Scientist: This site on a putative hydroxyacid aldolase mixes aromatic rings and prolines with charged and polar side chains. How does a small binder cover the greasy parts without stranding polar groups away from water?

The target sequence is MLDNYAFWISTPNLDFLEIGANQGFKRVVCDIEHNGFSPDRREALVVAARAMGLEIFFKIEGPEPVWVQRALDLGVDGVVIPHCGRLADCAAALATSKFPPLGTRSYAAGRSARFQPPDPDYFARCNREVACLPMIETAEALDDIEAILGHECVDGVFVGPFDLALTRGRPTYAFTEADRTDIARIGDAAARAGKPWWIPAWTPPEQDFAARQGASVRVIAAEHQVLNAGFANVLSQLPKAKQEEAAG

The starting design, a 72-residue minibinder, is MTLAEKIEALFQREYPKFKAFAAVSSLGFSMLIQMFFQINVQKYEAANGDMTEEEQDEFGEFFAEFVAKNLR

Modelled complex:
Amino acid sequence: MLDNYAFWISTPNLDFLEIGANQGFKRVVCDIEHNGFSPDRREALVVAARAMGLEIFFKIEGPEPVWVQRALDLGVDGVVIPHCGRLADCAAALATSKFPPLGTRSYAAGRSARFQPPDPDYFARCNREVACLPMIETAEALDDIEAILGHECVDGVFVGPFDLALTRGRPTYAFTEADRTDIARIGDAAARAGKPWWIPAWTPPEQDFAARQGASVRVIAAEHQVLNAGFANVLSQLPKAKQEEAAG
Amino acid sequence: MTLAEKIEALFQREYPKFKAFAAVSSLGFSMLIQMFFQINVQKYEAANGDMTEEEQDEFGEFFAEFVAKNLR
């Protein structure tokens, strides 16, 4: 049921990670870019996700090669690269995601290799299995979508609808017809390229739309949203008088 | 009530709660706005049933206008 879904965390909370895995999620995205995750906490998340059978993806700090390299050395299943403009603006980061001859990723004899000598297939296997997902979250990236999707190091794209709407001149993302048109354009381009695309879809209308457009992975549960909804549900079960106080 | 009237009443009811939370939250603006959108969609549909695509578009346009006037 949850094979095409992911959840989103903004804190290095191992309890929340495990609870998400227990619900049957197969994938998690960690928002490293906007949140302080110490190196030890990032490492703990990757180790825990592996033990739980979760695929773990980092939305990294930015489109610089150093951030790609650090995430991959921890053994993540993929990177989401924010703030991509045109292909030329992120090409170095994209190349860093793959070992030669495909890219420029350097080998680290550590966690990503499970502290074992690489077998003959290790580099090719990493290039196939570790995902490089540039975000489409700017008007420039949308304009350059075909070139980005055509890059041999790009395994798929990750839609960032909030920033996309802003750079497209809208006051916010609000799932308007204009927002949906931009998303459909990205989905159509990804389909033509034969590559998967990911999108956050926090509400049932967004989830239904993303499914109809063929989104490969839908991110449907953000940590803060889940916790807020959970507390709201608890409060809704209080006796009538207390419910009136909580609603006020 | 018209669709616009229901939406305006909802946003006016929810906005003070959101504003109070946002004032003390360390969450980034993008995540706060997405949370506000999600709460309002959830509450609207709980009270009124699932929106049609036309209603979703109108809801979104009103929400974007509300954000522009009150939050940006």

Colleague: Its second and third helices supply most of the contacts. Every structure and outcome here is a computed prediction, with no experimental check. Each mutant is compared with the working design, the best one so far.

Scientist: What happens with Gln56 to Leu and Glu61 to Gln, in the binder's third helix?

Colleague: Predicted affinity rises, and this becomes the working design. Both positions keep their target partners, Pro205 for 56 and Thr176 for 61. Leucine plausibly suits the nonpolar proline ring, while glutamine removes a charge near the target's Glu177, though neither change is isolated. The binder's Ala64 also reaches Pro171, and its Asp57 loses a salt bridge to Arg180.

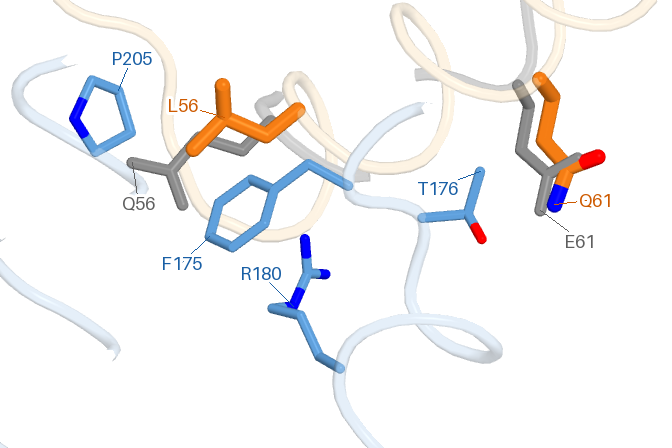
Gln56 to Leu and Glu61 to Gln near the target's Phe175, Thr176, Arg180 and Pro205, with old side chains gray, new ones orange and target residues blue. Dashes in these pictures mark polar contacts in a single prediction; some don't hold up in repeat predictions, and the text doesn't count them.

Scientist: And Asp57 to Ala, in the same helix?

Colleague: Predicted binding is much weaker. Aspartate lies near the like charge of the target's Glu177, but also hydrogen bonds to that residue's backbone. Alanine cannot make that bond and only grazes the target, and the binder shifts. The bond seems worth more than the repulsion costs.

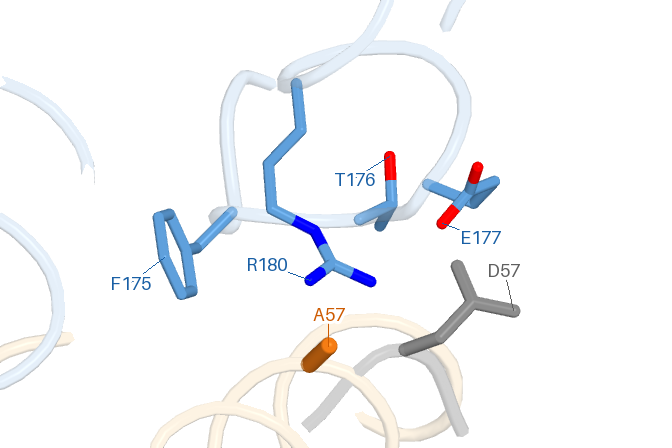
Asp57 to Ala, with the target's Phe175, Thr176, Glu177 and Arg180.

Scientist: What about Gly28 to Ser, in the loop before the second helix?

Colleague: Predicted affinity is essentially unchanged. Serine rests against the target's His34, where glycine had no lasting contact, but that brings no clear benefit. The working design keeps glycine.

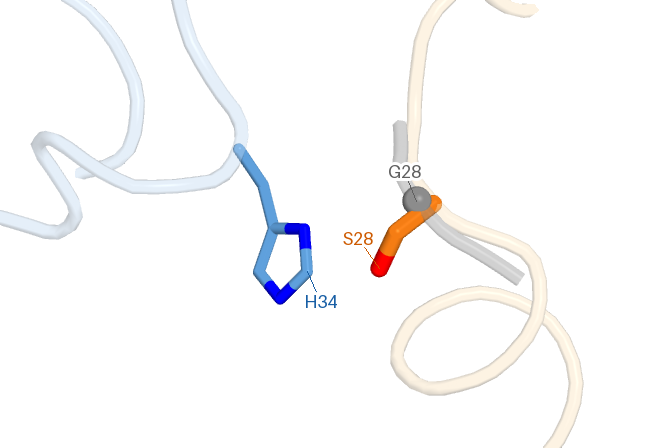
Gly28 to Ser beside the target's His34.

Scientist: Met31 to Val in the second helix, with Val67 to Phe in the third?

Colleague: The pair is expected to reduce affinity sharply. Met31 lay against the target's Trp8 and Val67 against Thr172, but the mutant cannot be placed reliably. Lost reach at 31 or crowding at 67 is possible, although no contacts are available to tell.

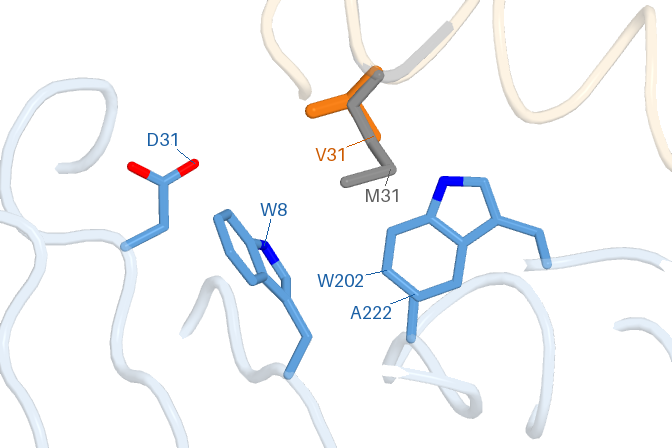
Met31 to Val, overlaid on the earlier design's pose, with the target's Trp8, Asp31, Trp202 and Ala222.

Scientist: How does Glu45 to Leu, in the second helix, fare?

Colleague: The predicted effect is positive, and Leu45 joins the working design. Glutamate only brushed the target's Pro205, whereas leucine settles against it. A hydrocarbon side chain probably covers that ring better than a carboxylate, which prefers water. The gain comes even though the binder's Met31 leaves Trp8.

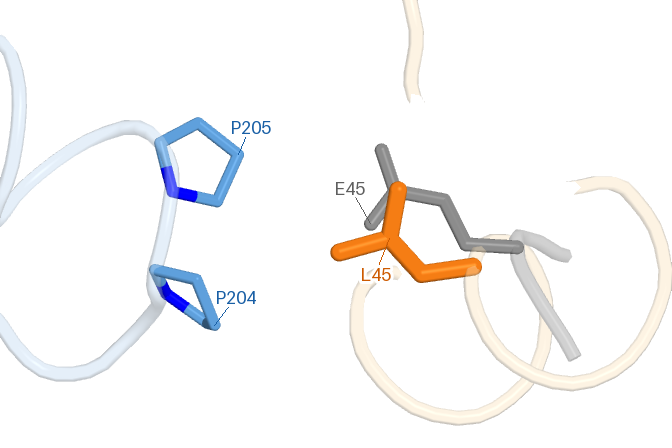
Glu45 to Leu near the target's Pro204 and Pro205.

Scientist: Take Met35 to Val in the second helix and Glu53 to Asn in the third.

Colleague: Predicted affinity falls steeply. Methionine lay along the target's Gln225 and Asn228, which the shorter valine hardly reaches. Glu53 had a salt bridge to Arg212 and a backbone hydrogen bond with Arg180, and asparagine keeps neither. Either loss could matter, and the binder's Leu45 and Gln61 also lose their partners.

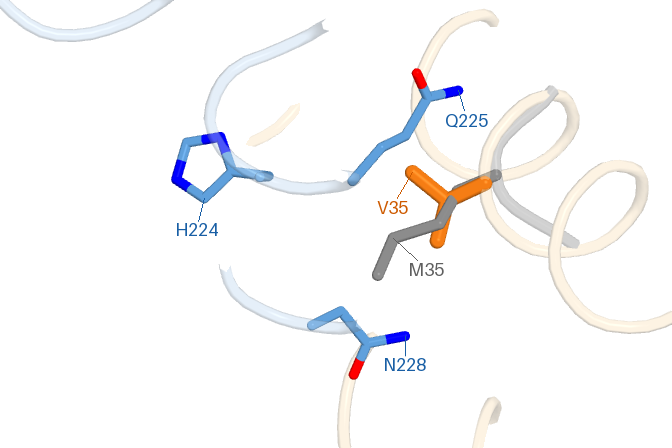
Met35 to Val, with the target's His224, Gln225 and Asn228.

Scientist: What of Leu27 to Thr, in the loop, together with Gln61 to Asn?

Colleague: Predicted binding is weaker. Threonine keeps leucine's contact with the target's His224 and adds a hydrogen bond, while the shorter Asn61 nearly loses Thr176. Reduced nonpolar surface at 27 or reduced reach at 61 may outweigh the new bond.

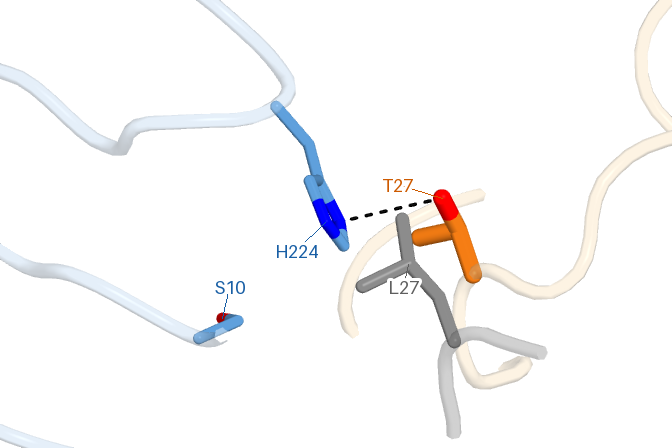
Leu27 to Thr near the target's Ser10 and His224.

Scientist: And Gln12 to Glu, in the first helix?

Colleague: It makes no real difference to predicted affinity, and Gln12 stays. Neither side chain holds on to the target, so the added charge presumably has little to act on.

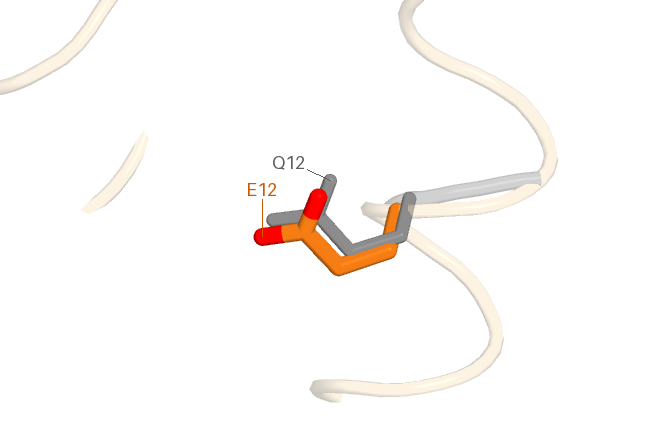
Gln12 to Glu, with no target residue close enough to draw.

Scientist: Suppose Leu27 to Thr is paired with Leu56 to Phe.

Colleague: The predicted effect is strongly negative. Here Thr27 only skims the target's His224. Phe56 keeps Pro205 and adds Phe175, but the binder's Val41 and Leu45 come away from Pro205. The larger ring may displace its neighbors, though the threonine could share the blame.

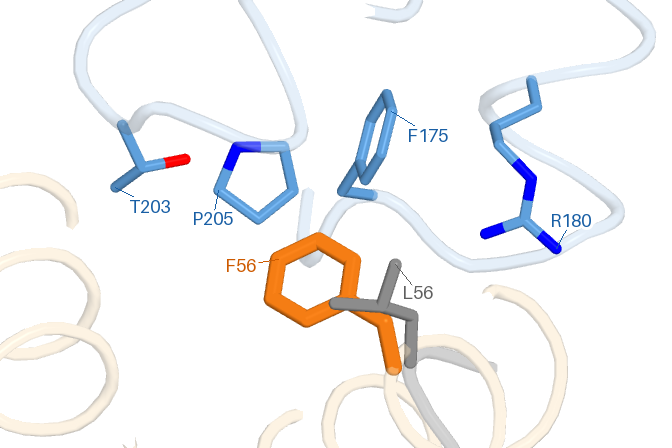
Leu56 to Phe among the target's Phe175, Arg180, Thr203 and Pro205.

Scientist: What about Gln61 to Asp with Ala64 to Gly, both in the third helix?

Colleague: They are expected to reduce affinity. Aspartate, like asparagine, scarcely reaches the target's Thr176, and glycine lacks the methyl group that rested on Pro171. Glycine also tends to destabilize helices. Farther off, the binder's Leu45 loses Pro205 and its Glu53 loses Arg212, so the cost may be spread out.

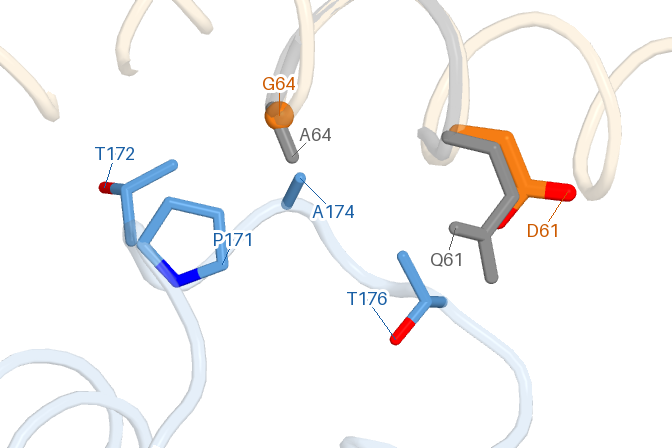
Gln61 to Asp and Ala64 to Gly, with the target's Pro171, Thr172, Ala174 and Thr176.

Scientist: And Leu27 to His with Leu56 to Asn?

Colleague: Predicted affinity drops a long way. Histidine keeps little of leucine's contact with the target's His224. Asn56 touches Pro205 and Phe175, but neither side chain offers its amide a good hydrogen-bonding partner, which may be costly. The binder's Phe29 also leaves Phe162, and its Gln34 loses a hydrogen bond to Trp202.

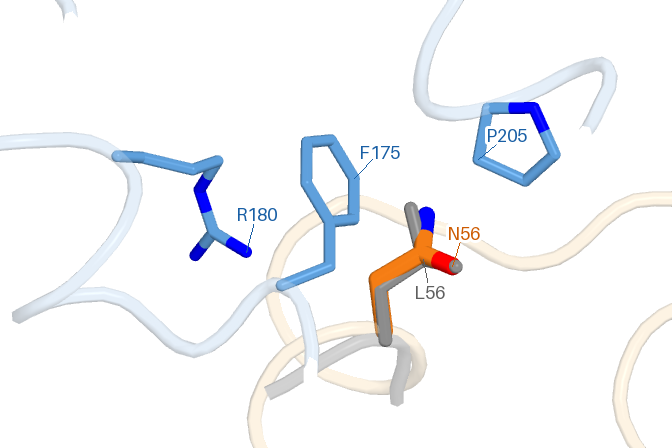
Leu56 to Asn near the target's Phe175, Arg180 and Pro205.

Scientist: How about Leu27 to Glu with Ser30 to Ile, early in the second helix?

Colleague: Predicted binding is far weaker. Leu27 met the target's His224 and Ser30 met Phe162, but the mutant has no trustworthy placement. Burying a charge or squeezing in a branched side chain might be responsible, but that is conjecture.

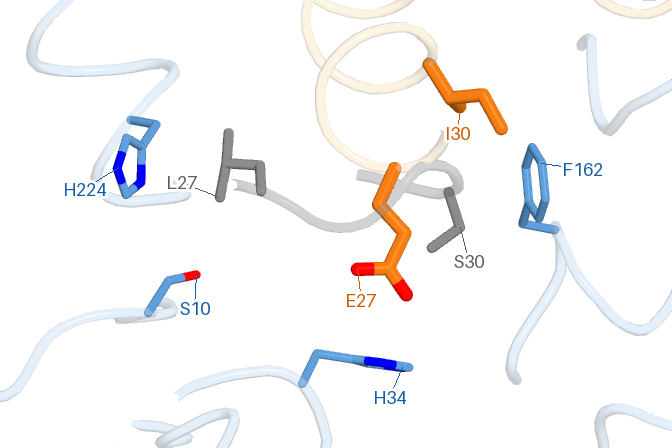
Leu27 to Glu and Ser30 to Ile, overlaid on the earlier design's pose, with the target's Ser10, His34, Phe162 and His224.

Scientist: What does Leu71 to Ile do, near the binder's C-terminus?

Colleague: The predicted effect is neutral, so Leu71 remains. Neither isomer engages the target in a sustained way. The binder's Met31 regains Trp8, with no evident benefit.

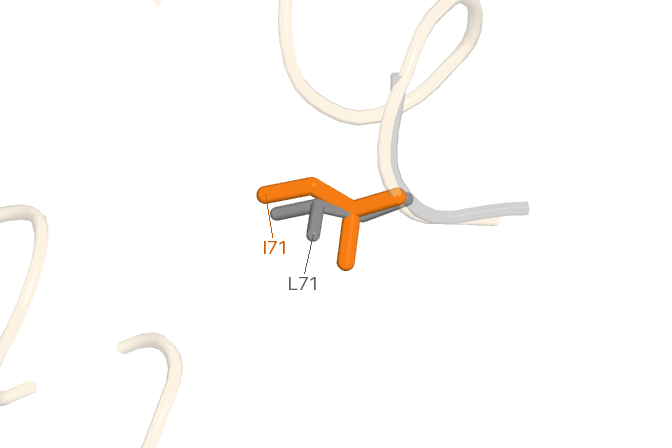
Leu71 to Ile, with no target residue near enough to show.

Scientist: And Gly28 to Ser combined with Gln38 to Ala, in the second helix?

Colleague: This is expected to enhance affinity, and both changes enter the working design. Ser28 again meets the target's His34, and Met31 touches Trp8. Gln38 pressed against Trp202 and Thr203, while alanine makes only glancing contact there. Since serine alone was neutral in an earlier design, I suspect that removing bulk or a partly buried amide at 38 helps, but alanine is not examined alone.

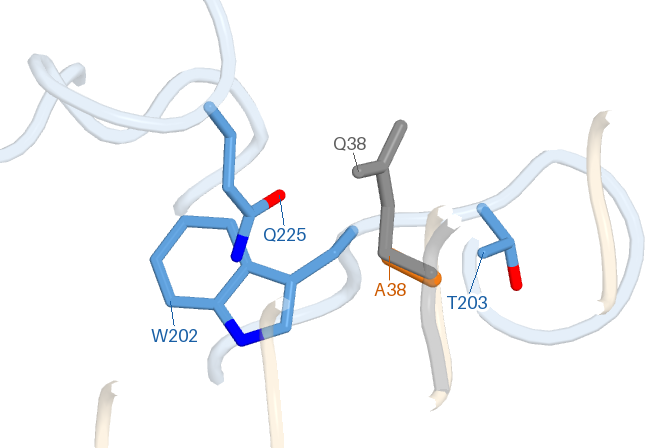
Gln38 to Ala, with the target's Trp202, Thr203 and Gln225.

Scientist: What about Ala20 to Arg in the first helix and Ala47 to Glu in the second?

Colleague: Predicted affinity holds about level, and the alanines stay. Neither position has a stable contact with the target before or after, so the new charges probably just face water.

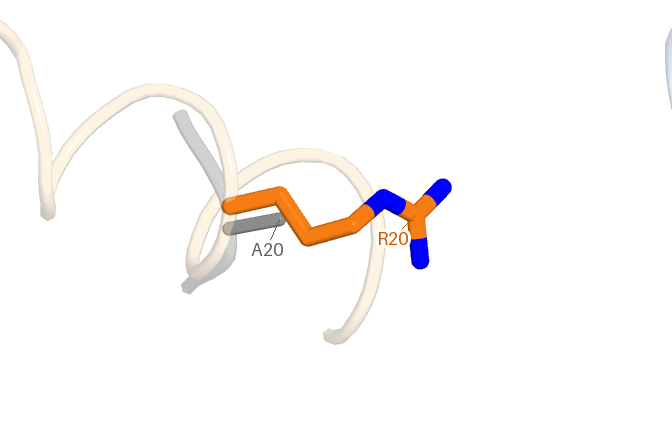
Ala20 to Arg, with no target residue within drawing range.

Scientist: And Ala38 to Ile?

Colleague: Predicted affinity falls. Isoleucine makes fuller contact than alanine with the target's Trp202, Thr203 and Gln225, but the binder's Ser28, Phe29 and Met31 lose His34, Phe162 and Trp8, respectively. With polar glutamine and nonpolar isoleucine both in designs that trail the alanine version, size looks like the issue. Bulk here may pry the start of the helix away.

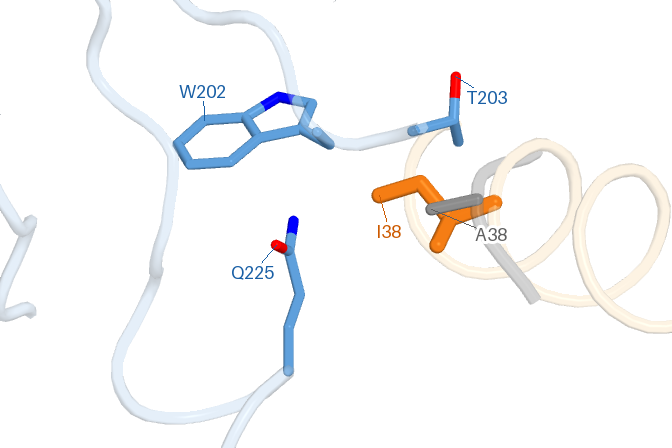
Ala38 to Ile against the target's Trp202, Thr203 and Gln225.

Scientist: Which design comes out best overall?

Colleague: The one carrying Gly28 to Ser, Gln38 to Ala, Glu45 to Leu, Gln56 to Leu and Glu61 to Gln. Its predicted binding is much stronger than the starting design's, and its interface is modelled with confidence.

Its sequence is MTLAEKIEALFQREYPKFKAFAAVSSLSFSMLIQMFFAINVQKYLAANGDMTEEELDEFGQFFAEFVAKNLR

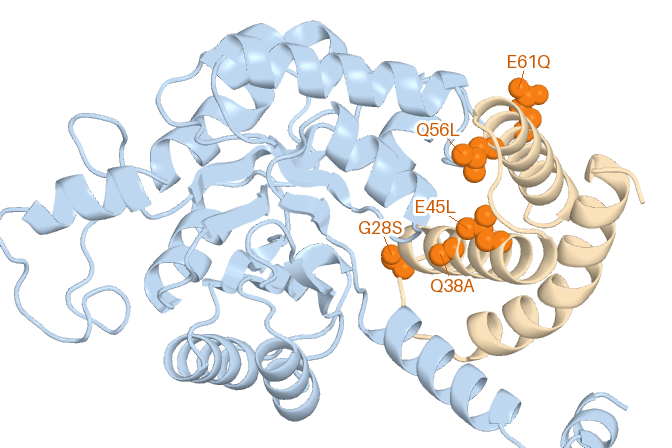
The whole final complex, with the target pale blue, the binder pale orange and side chains that differ from the start as orange spheres.

Scientist: So what does this target want from a binder?

Colleague: The predictions favor medium-sized aliphatic side chains around the target's Pro205, supplied by the binder's Val41, Leu45 and Leu56, and a small residue at 38, facing Trp202. The binder's Phe29, Ser30 and Ile33 cover Phe162, while Phe37, Phe63, Ala64, Val67 and Ala68 line the target loop from Pro171 to Phe175. Most of those are never varied, so their ideal side chains remain open.

Among polar contacts, the predictions favor Asp57 bonded to the target's Glu177 backbone. The best design also has Gln34 bonded to Trp202 and Glu53 paired with Arg212. Paired changes suggest, less firmly, keeping leucine at binder position 27, methionine at 31 and 35, and a long, neutral glutamine at 61.

They argue against bulk at 38, alanine at 57 and, tentatively, aromatic or polar residues at 56. Added charges away from the interface make little difference. An extra contact is no guide by itself, since it can come at the expense of others along the helix.